The starting design is a 76-residue helical minibinder, and modelling cannot say with confidence how it sits on its target, an archaeal thioredoxin-dependent peroxiredoxin.

Target sequence: MLKEGNLAPDFELTSNNGEKVKLSNFKGRFVVLYFYPRAMTAGCTREGLRFNELYDDFKKLNVEILGVSTDSVDKIKKFSERYGFKFKLLSDAEGYVVGLYGVKKDSTSLAAERTTFIIDPNGIIVKILKNIRPAEKHADQSLEELKKIINK

Starting design: QRELTEAELVAASRRVLERFRRYRARNPDSDLPPLTEDEIDEFDEEDLRRFLAMSQEEQDRLFRRLQERKRERLRR

Structure prediction before any mutation:
């Protein structure tokens, strides 16, 4: 099970715009890597919209936001276009990255448990946020933790 | 057919939650675990449309099935 202080496992996934995205490409920047259960649900839509509302705050800190689910590339493309997300969504359709990060919701599903990893510029996991309620507070708390880390 | 807005998704999810609460009130002696707001918030647009088109009896059977699956998951 991944813990704070562990190296974030690298991966390559296809984004909502068809681009191949490798986590290690973002070394040198903080990354907010958030896993969400399912596109087009009320919870996941509120979470994504809140990250979108805070997008400029993350950008000021030079932070990359990546959202991962086991939805298909086509579904995350529609999700992003429909709600105008300014950050990338990545498709883990086969559940490999969800398994790699140990965030499967349960043994009978590929779906991710709602979990956010804050990854520093060296690729180290510095904060893990799990199952925050309401769902959109994953965005607020990510920003709050980043401010503590960066501004100290 | 038509894609739901965020407000419509939230409203539909709240309707499902309200029906679950009423279903629970009709079944006060049940030992099945409750479905949480977060679990109901994970119904997607198609799930919501399907659920809200169901009769109350069909909805109650679905709630029971979901609670039974949750109980099995919790035992593992």
């Amino acid at each position: 099970m991944l813990k704070e202080g562990n190296l974030a496992p690298d991966f390559e996934l296809t984004s909502n715009n068809g681009e191949k995205v490798k986590l290690s490409n973002f070394k040198g920047r903080f990354v907010v890597l958030y896993f969400y259960p399912r596109a087009m649900t009320a919870g996941c839509t509120r979470e994504g919209l809140r990250f979108n509302e805070l997008y400029d705050d993350f950008k000021k800190l030079n932070v990359e936001i990546l959202g991962v689910s086991t939805d298909s590339v086509d579904k995350i493309k529609k999700f992003s276009e429909r709600y105008g997300f300014k950050f990338k969504l990545l498709s883990d359709a086969e559940g490999y990255v969800v398994g790699l990060y140990g965030v499967k919701k349960d043994s009978t599903s590929l779906a991710a448990e709602r979990t956010t990893f804050i990854i520093d510029p060296n690729g180290i996991i510095v904060k893990i946020l799990k199952n925050i309620r309401p769902a959109e507070k994953h965005a607020d708390q990510s920003l709050e933790e980043l401010k503590k880390i960066i501004n100290k | 057919q038509r894609e739901l807005t965020e407000a419509e998704l939230v409203a539909a999810s709240r309707r499902v939650l309200e029906r679950f609460r009423r279903y629970r009130a009709r079944n006060p002696d049940s030992d099945l675990p409750p479905l949480t707001e977060d679990e109901i918030d994970e119904f997607d647009e198609e799930d919501l449309r399907r659920f809200l088109a169901m009769s109350q009896e069909e909805q109650d059977r679905l709630f029971r099935r979901l609670q039974e699956r949750k109980r099995e998951r919790l035992r593992r």

All structures here, and all judgments of whether a change helps, harms or preserves binding, are computed rather than measured. Each step alters the running best, the best binder design up to that point.

## Step 1: Asp38

Q: What does p.Asp38Asn do in helix 2?

A: Affinity is expected to stay about the same, and the starting design remains the running best. A negative charge is removed, but the binder's placement is still uncertain.

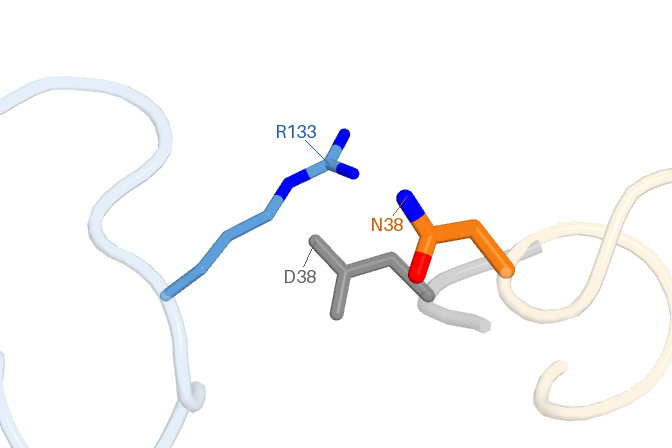
The p.Asp38Asn change, with the old side chain in gray, the new one in orange and target Arg133 in blue. Each close-up shows one of several predicted models, with close polar atoms joined by dashes; a bond that most other predictions lack is treated as absent in the text.

## Step 2: Glu37 and Asp44

Q: What follows from p.Glu37Ala in helix 2 with p.Asp44Gln in the next loop?

A: Predicted affinity hardly moves, so neither is kept. Both changes remove acids, and there is still no reliable interface to interpret.

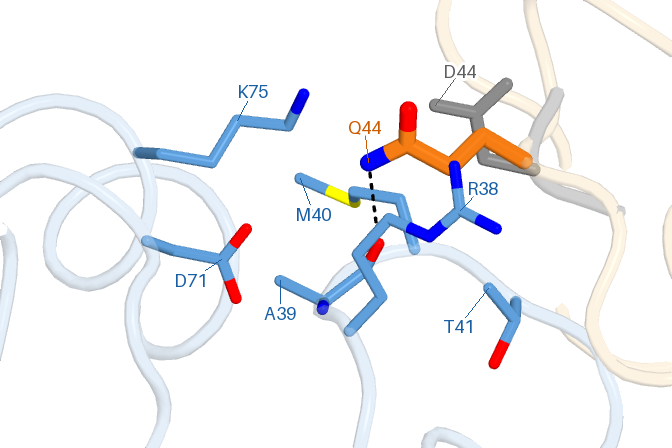
The p.Asp44Gln change with target Arg38, Met40, Thr41 and Lys75.

## Step 3: Leu4 and Asp38

Q: How does p.Leu4Asp, in the opening loop, fare with p.Asp38Gly?

A: The pair is expected to reduce affinity and is dropped. Aspartate replaces a hydrophobic side chain and glycine can loosen a helix, but without a dependable pose neither can be blamed.

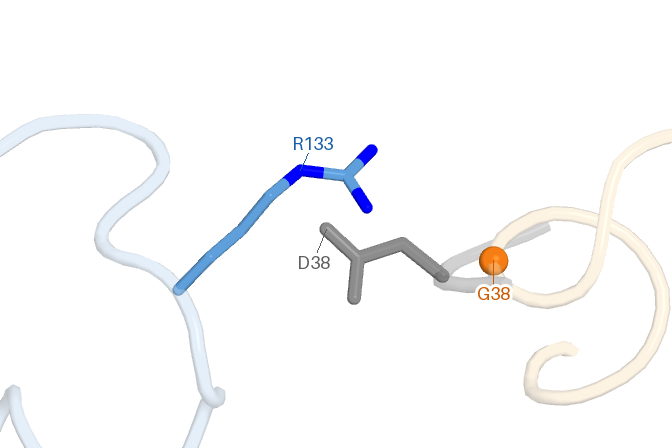
The p.Asp38Gly change with target Arg133.

## Step 4: Asp38

Q: Does p.Asp38Glu make a difference?

A: It is expected to leave affinity much as it is, and is not kept. The acid gains reach, yet the binding mode stays unresolved.

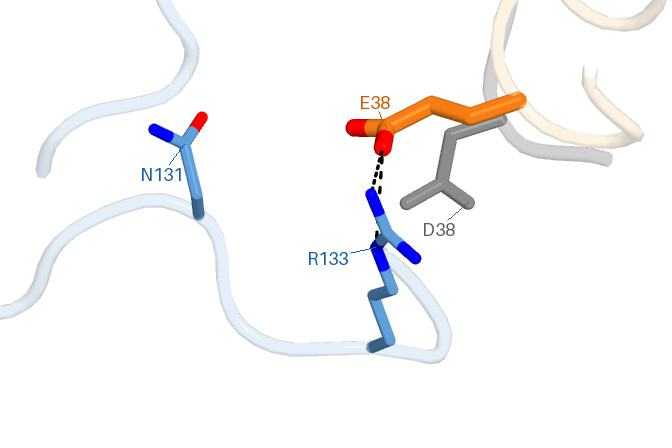
The p.Asp38Glu change with target Asn131 and Arg133.

## Step 5: Asp38 and Glu45

Q: What about p.Asp38Met together with p.Glu45Gln in helix 3?

A: Reduced affinity is expected, so the starting design stays. Both positions lose their charge, but the modelled complex is too uncertain to show which matters.

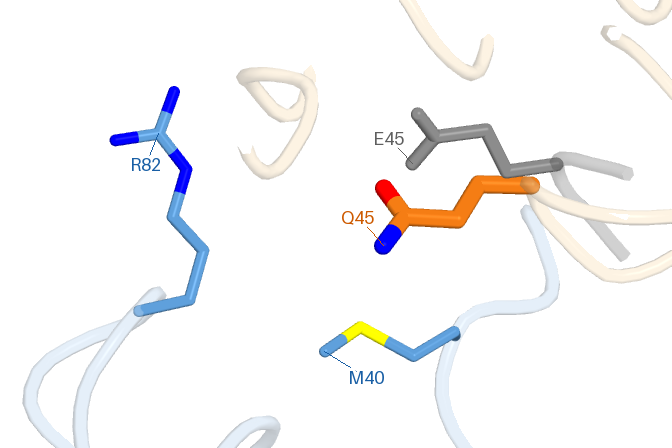
The p.Glu45Gln change with target Met40 and Arg82.

## Step 6: Ile40

Q: What is the effect of p.Ile40Val in helix 2?

A: It is expected to enhance affinity greatly, and this variant becomes the running best. The binder now takes a well-defined pose, although its Val40 makes no lasting contact with the target. The effect is presumably indirect: a slightly smaller side chain may let the binder's helices settle differently.

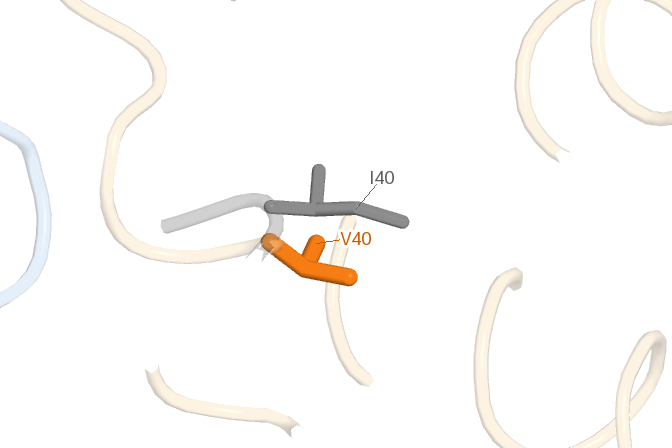
The p.Ile40Val change, with no target residue near enough to draw.

## Step 7: Leu4 and Glu42

Q: How do p.Leu4Gln and, in helix 2, p.Glu42Asp perform together?

A: They are expected to reduce affinity sharply and are discarded. Target Arg82 loses its hydrogen bond with the backbone at binder position 4, along with its packing and salt bridge with binder Glu3. The shorter acid at position 42 trades a salt bridge with target Lys105 for a backbone hydrogen bond to target Arg38. Either loss could outweigh a new contact between binder Glu6 and target Tyr83.

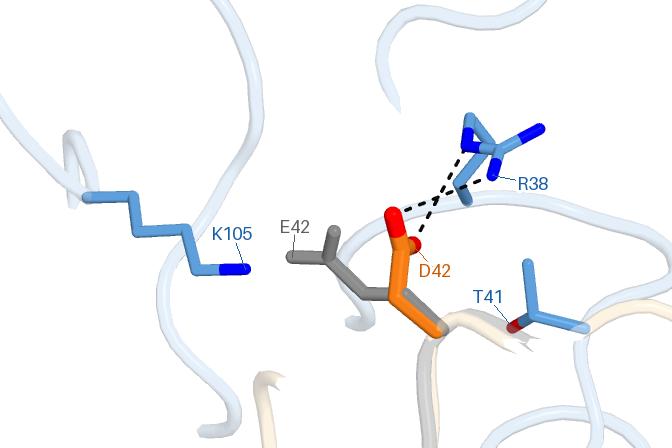
The p.Glu42Asp change with target Arg38, Thr41 and Lys105.

## Step 8: Glu6

Q: What does p.Glu6Tyr do in helix 1?

A: It is expected to reduce affinity, so glutamate stays. Tyrosine still rests against target Leu49 and adds a hydrogen bond to target Glu53. Target Arg46 gains packing from binder Ser13 and is no longer near the like charge of binder Arg14. These apparently favorable contacts do not explain the result.

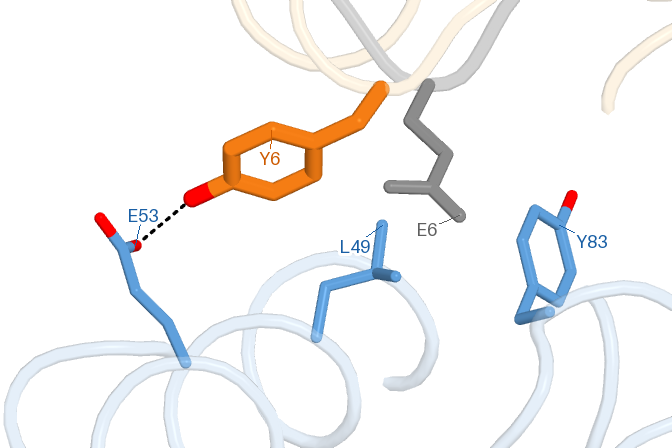
The p.Glu6Tyr change with target Leu49, Glu53 and Tyr83.

## Step 9: Glu42

Q: What happens with p.Glu42Gln alone?

A: A large reduction in affinity is expected, and the change is dropped. The neutral amide loses the salt bridge with target Lys105 and only grazes that residue and target Pro37, Arg38 and Thr41. With step 7, this suggests that the position needs both glutamate's charge and its reach.

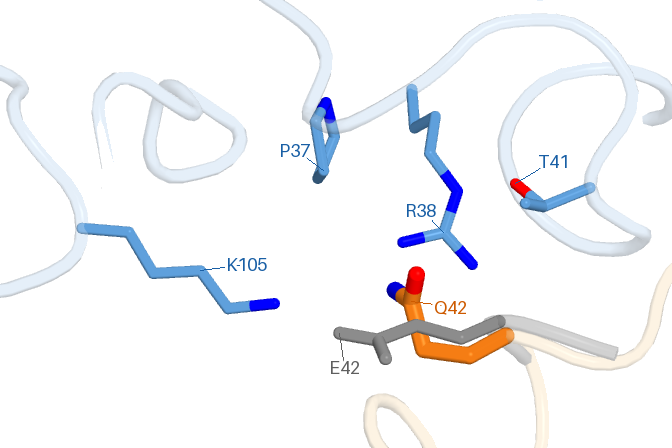
The p.Glu42Gln change with target Pro37, Arg38, Thr41 and Lys105.

## Step 10: Leu4 and Ser13

Q: How does p.Leu4Thr combine with p.Ser13Trp in helix 1?

A: The pair is expected to reduce affinity greatly and is not kept. Beforehand, the binder hydrogen-bonds to target Arg82 through the Leu4 backbone and to target Arg46 through Ser13. Afterwards it cannot be placed reliably. Tryptophan may be too bulky for serine's site, though threonine could also contribute.

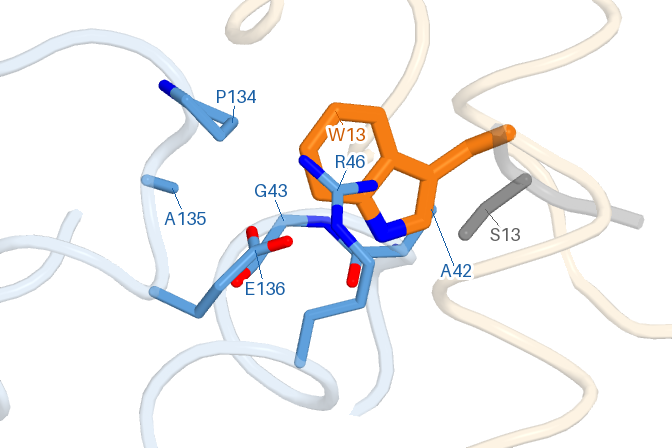
The p.Ser13Trp change, laid onto the earlier design's pose, with target Ala42, Gly43, Arg46 and Glu136.

## Step 11: Glu6 and Asp44

Q: What comes of p.Glu6Leu with p.Asp44Leu?

A: Expected affinity is about unchanged, so the running best stands. The pose shifts, and Leu6 extends glutamate's contact with target Leu49 to target Arg46, Arg50, Glu53 and Glu136. Leu44 lies against target Met40, which aspartate only brushes, and binder Glu45 gains hydrogen bonds to target Met40 and Tyr83. However, binder Leu4 loses its bond to target Arg82, and binder Leu9 exchanges target Tyr83 for Arg46. Gains and losses may cancel.

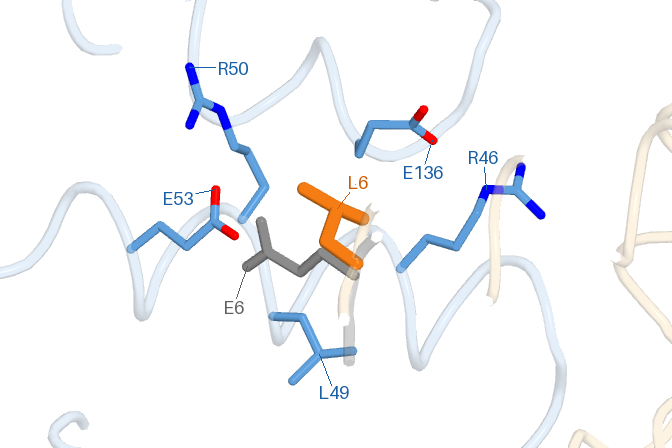
The p.Glu6Leu change, with the old binder laid onto the new pose, beside target Arg46, Leu49, Arg50, Glu53 and Glu136.

## Step 12: Leu9

Q: How does p.Leu9Phe fare in helix 1?

A: Enhanced affinity is expected, and Phe9 joins Val40 in the running best. Where leucine contacts target Thr45 and Tyr83, the ring lies against target Thr41, Ala42 and Thr45, and its broad face may cover these small residues better. Binder Glu6 picks up target Tyr83, while target Arg46 loses both its packing with binder Val10 and its closeness to binder Arg14.

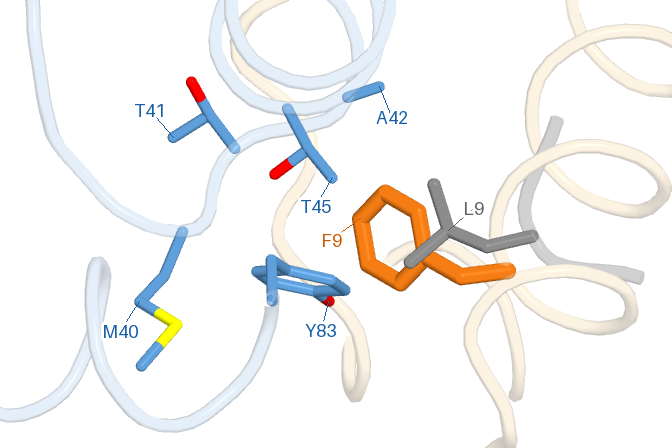
The p.Leu9Phe change with target Thr41, Ala42, Thr45 and Tyr83.

## Step 13: Glu3

Q: What does p.Glu3Pro do in the opening loop?

A: It is expected to roughly preserve affinity and is not adopted. Glutamate lies against target Arg82 and forms a salt bridge with it, whereas proline scarcely reaches it. That bridge therefore seems dispensable, unless proline's rigidity compensates.

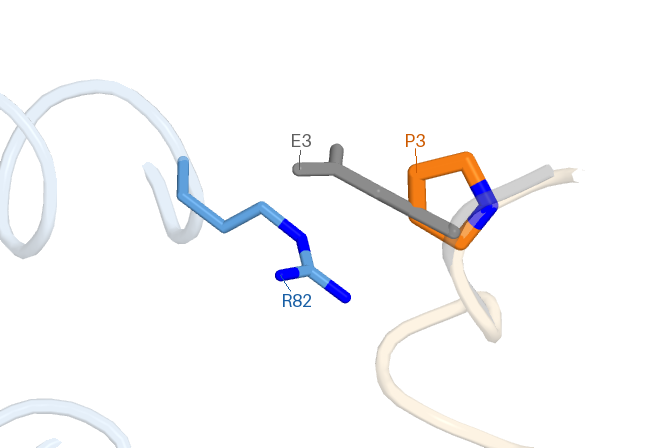
The p.Glu3Pro change with target Arg82.

## Step 14: Leu4

Q: What is the effect of p.Leu4Val alone?

A: Valine is expected to reduce affinity, so leucine stays. The backbone hydrogen bond to target Arg82 persists, and the contacts offer no explanation.

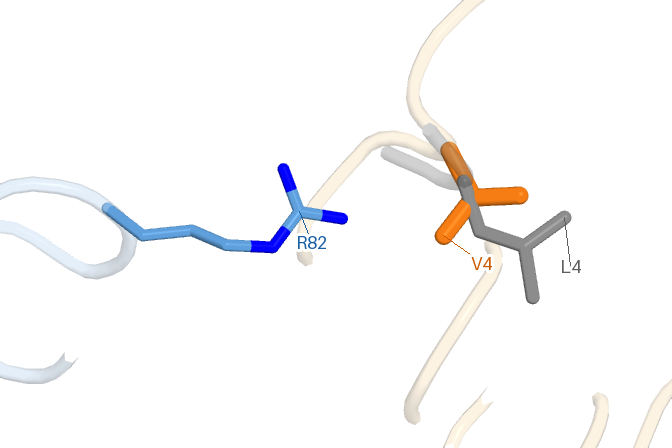
The p.Leu4Val change with target Arg82.

## Step 15: Glu6 and Leu52

Q: What follows from p.Glu6Ser with p.Leu52Ala in helix 3?

A: Together they are expected to enhance affinity, and both enter the running best. Ser6 keeps contact with target Leu49 but gives up target Tyr83, while position 52 has no persistent target contact before or after. Binder Val10 now meets target Arg46, and binder Ser13 meets target Ala42. Helix 1 may seat better, even though binder Arg14 again nears target Arg46 and binder Asp38 loses its salt bridge with target Arg133. Neither change can be credited alone.

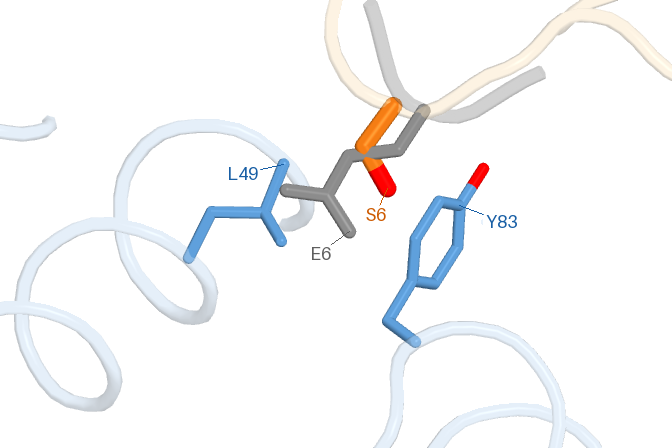
The p.Glu6Ser change with target Leu49 and Tyr83.

## Step 16: Ser6 and Phe43

Q: What about p.Ser6Leu with p.Phe43Tyr, in the loop after helix 2?

A: Affinity is expected to be greatly reduced, and both are dropped. Leu6 adds target Tyr83 to the contact with target Leu49, Tyr43 keeps the backbone hydrogen bond with target Ala42, and binder Thr36 gains packing with target Arg133. These contacts do not account for the decline or show which change causes it.

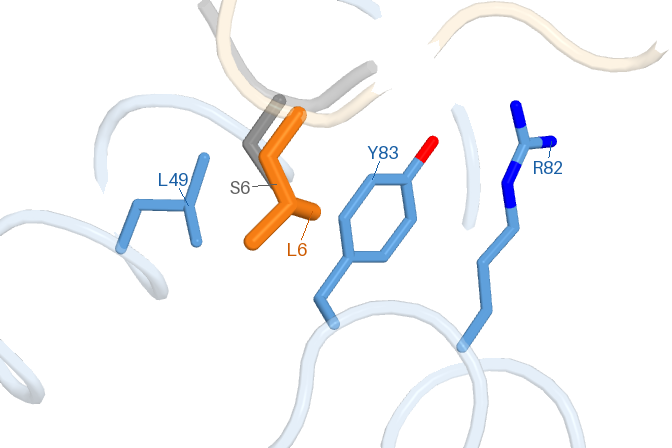
The p.Ser6Leu change with target Leu49, Arg82 and Tyr83.

## The resulting design

The overall best comes from step 15 and carries p.Glu6Ser, p.Leu9Phe, p.Ile40Val and p.Leu52Ala. Its interface is confidently modelled, and its expected affinity is far above that of the starting design.

Final design: QRELTSAEFVAASRRVLERFRRYRARNPDSDLPPLTEDEVDEFDEEDLRRFAAMSQEEQDRLFRRLQERKRERLRR

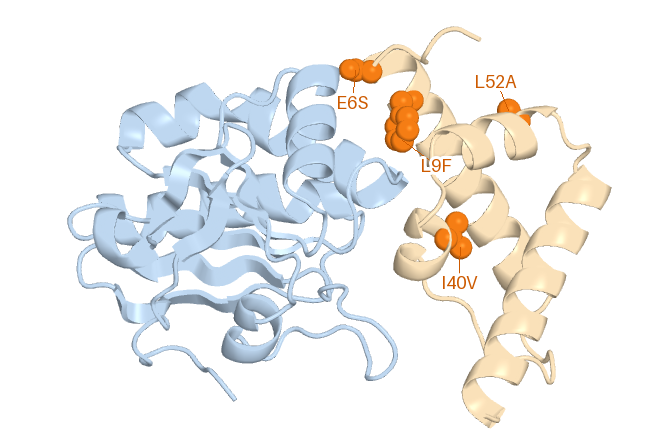
The whole final complex, with the target in pale blue, the binder in pale orange and side chains that differ from the start as orange spheres.

## What this target wants

The predictions favor acidic binder residues facing the target's basic ones. The best-supported pairing is binder Glu42 with target Lys105. Binder Asp38, Asp41 and Glu45 also form salt bridges with target Arg114, Arg46 and Arg82, respectively, while binder Arg14 pairs with target Glu136. Backbone hydrogen bonds link binder Asp41 to target Ala42 and Gly43, binder Phe43 to target Ala42, and binder Leu4 to target Arg82.

Along binder helix 1, the models favor phenylalanine at position 9, over target Thr41, Ala42 and Thr45. Small serines appear to suit position 6, by target Leu49, and position 13, by target Arg46, though that evidence comes from paired changes. Away from direct contact, valine is strongly preferred to isoleucine at binder position 40.

In the binder, the predictions argue against neutralizing Glu42, replacing Leu4 or placing tyrosine at position 6. Less certainly, they disfavor aspartate at 42, tryptophan at 13 and tyrosine at 43, each seen only alongside another change. Extra contacts alone are a poor guide to predicted affinity for this target.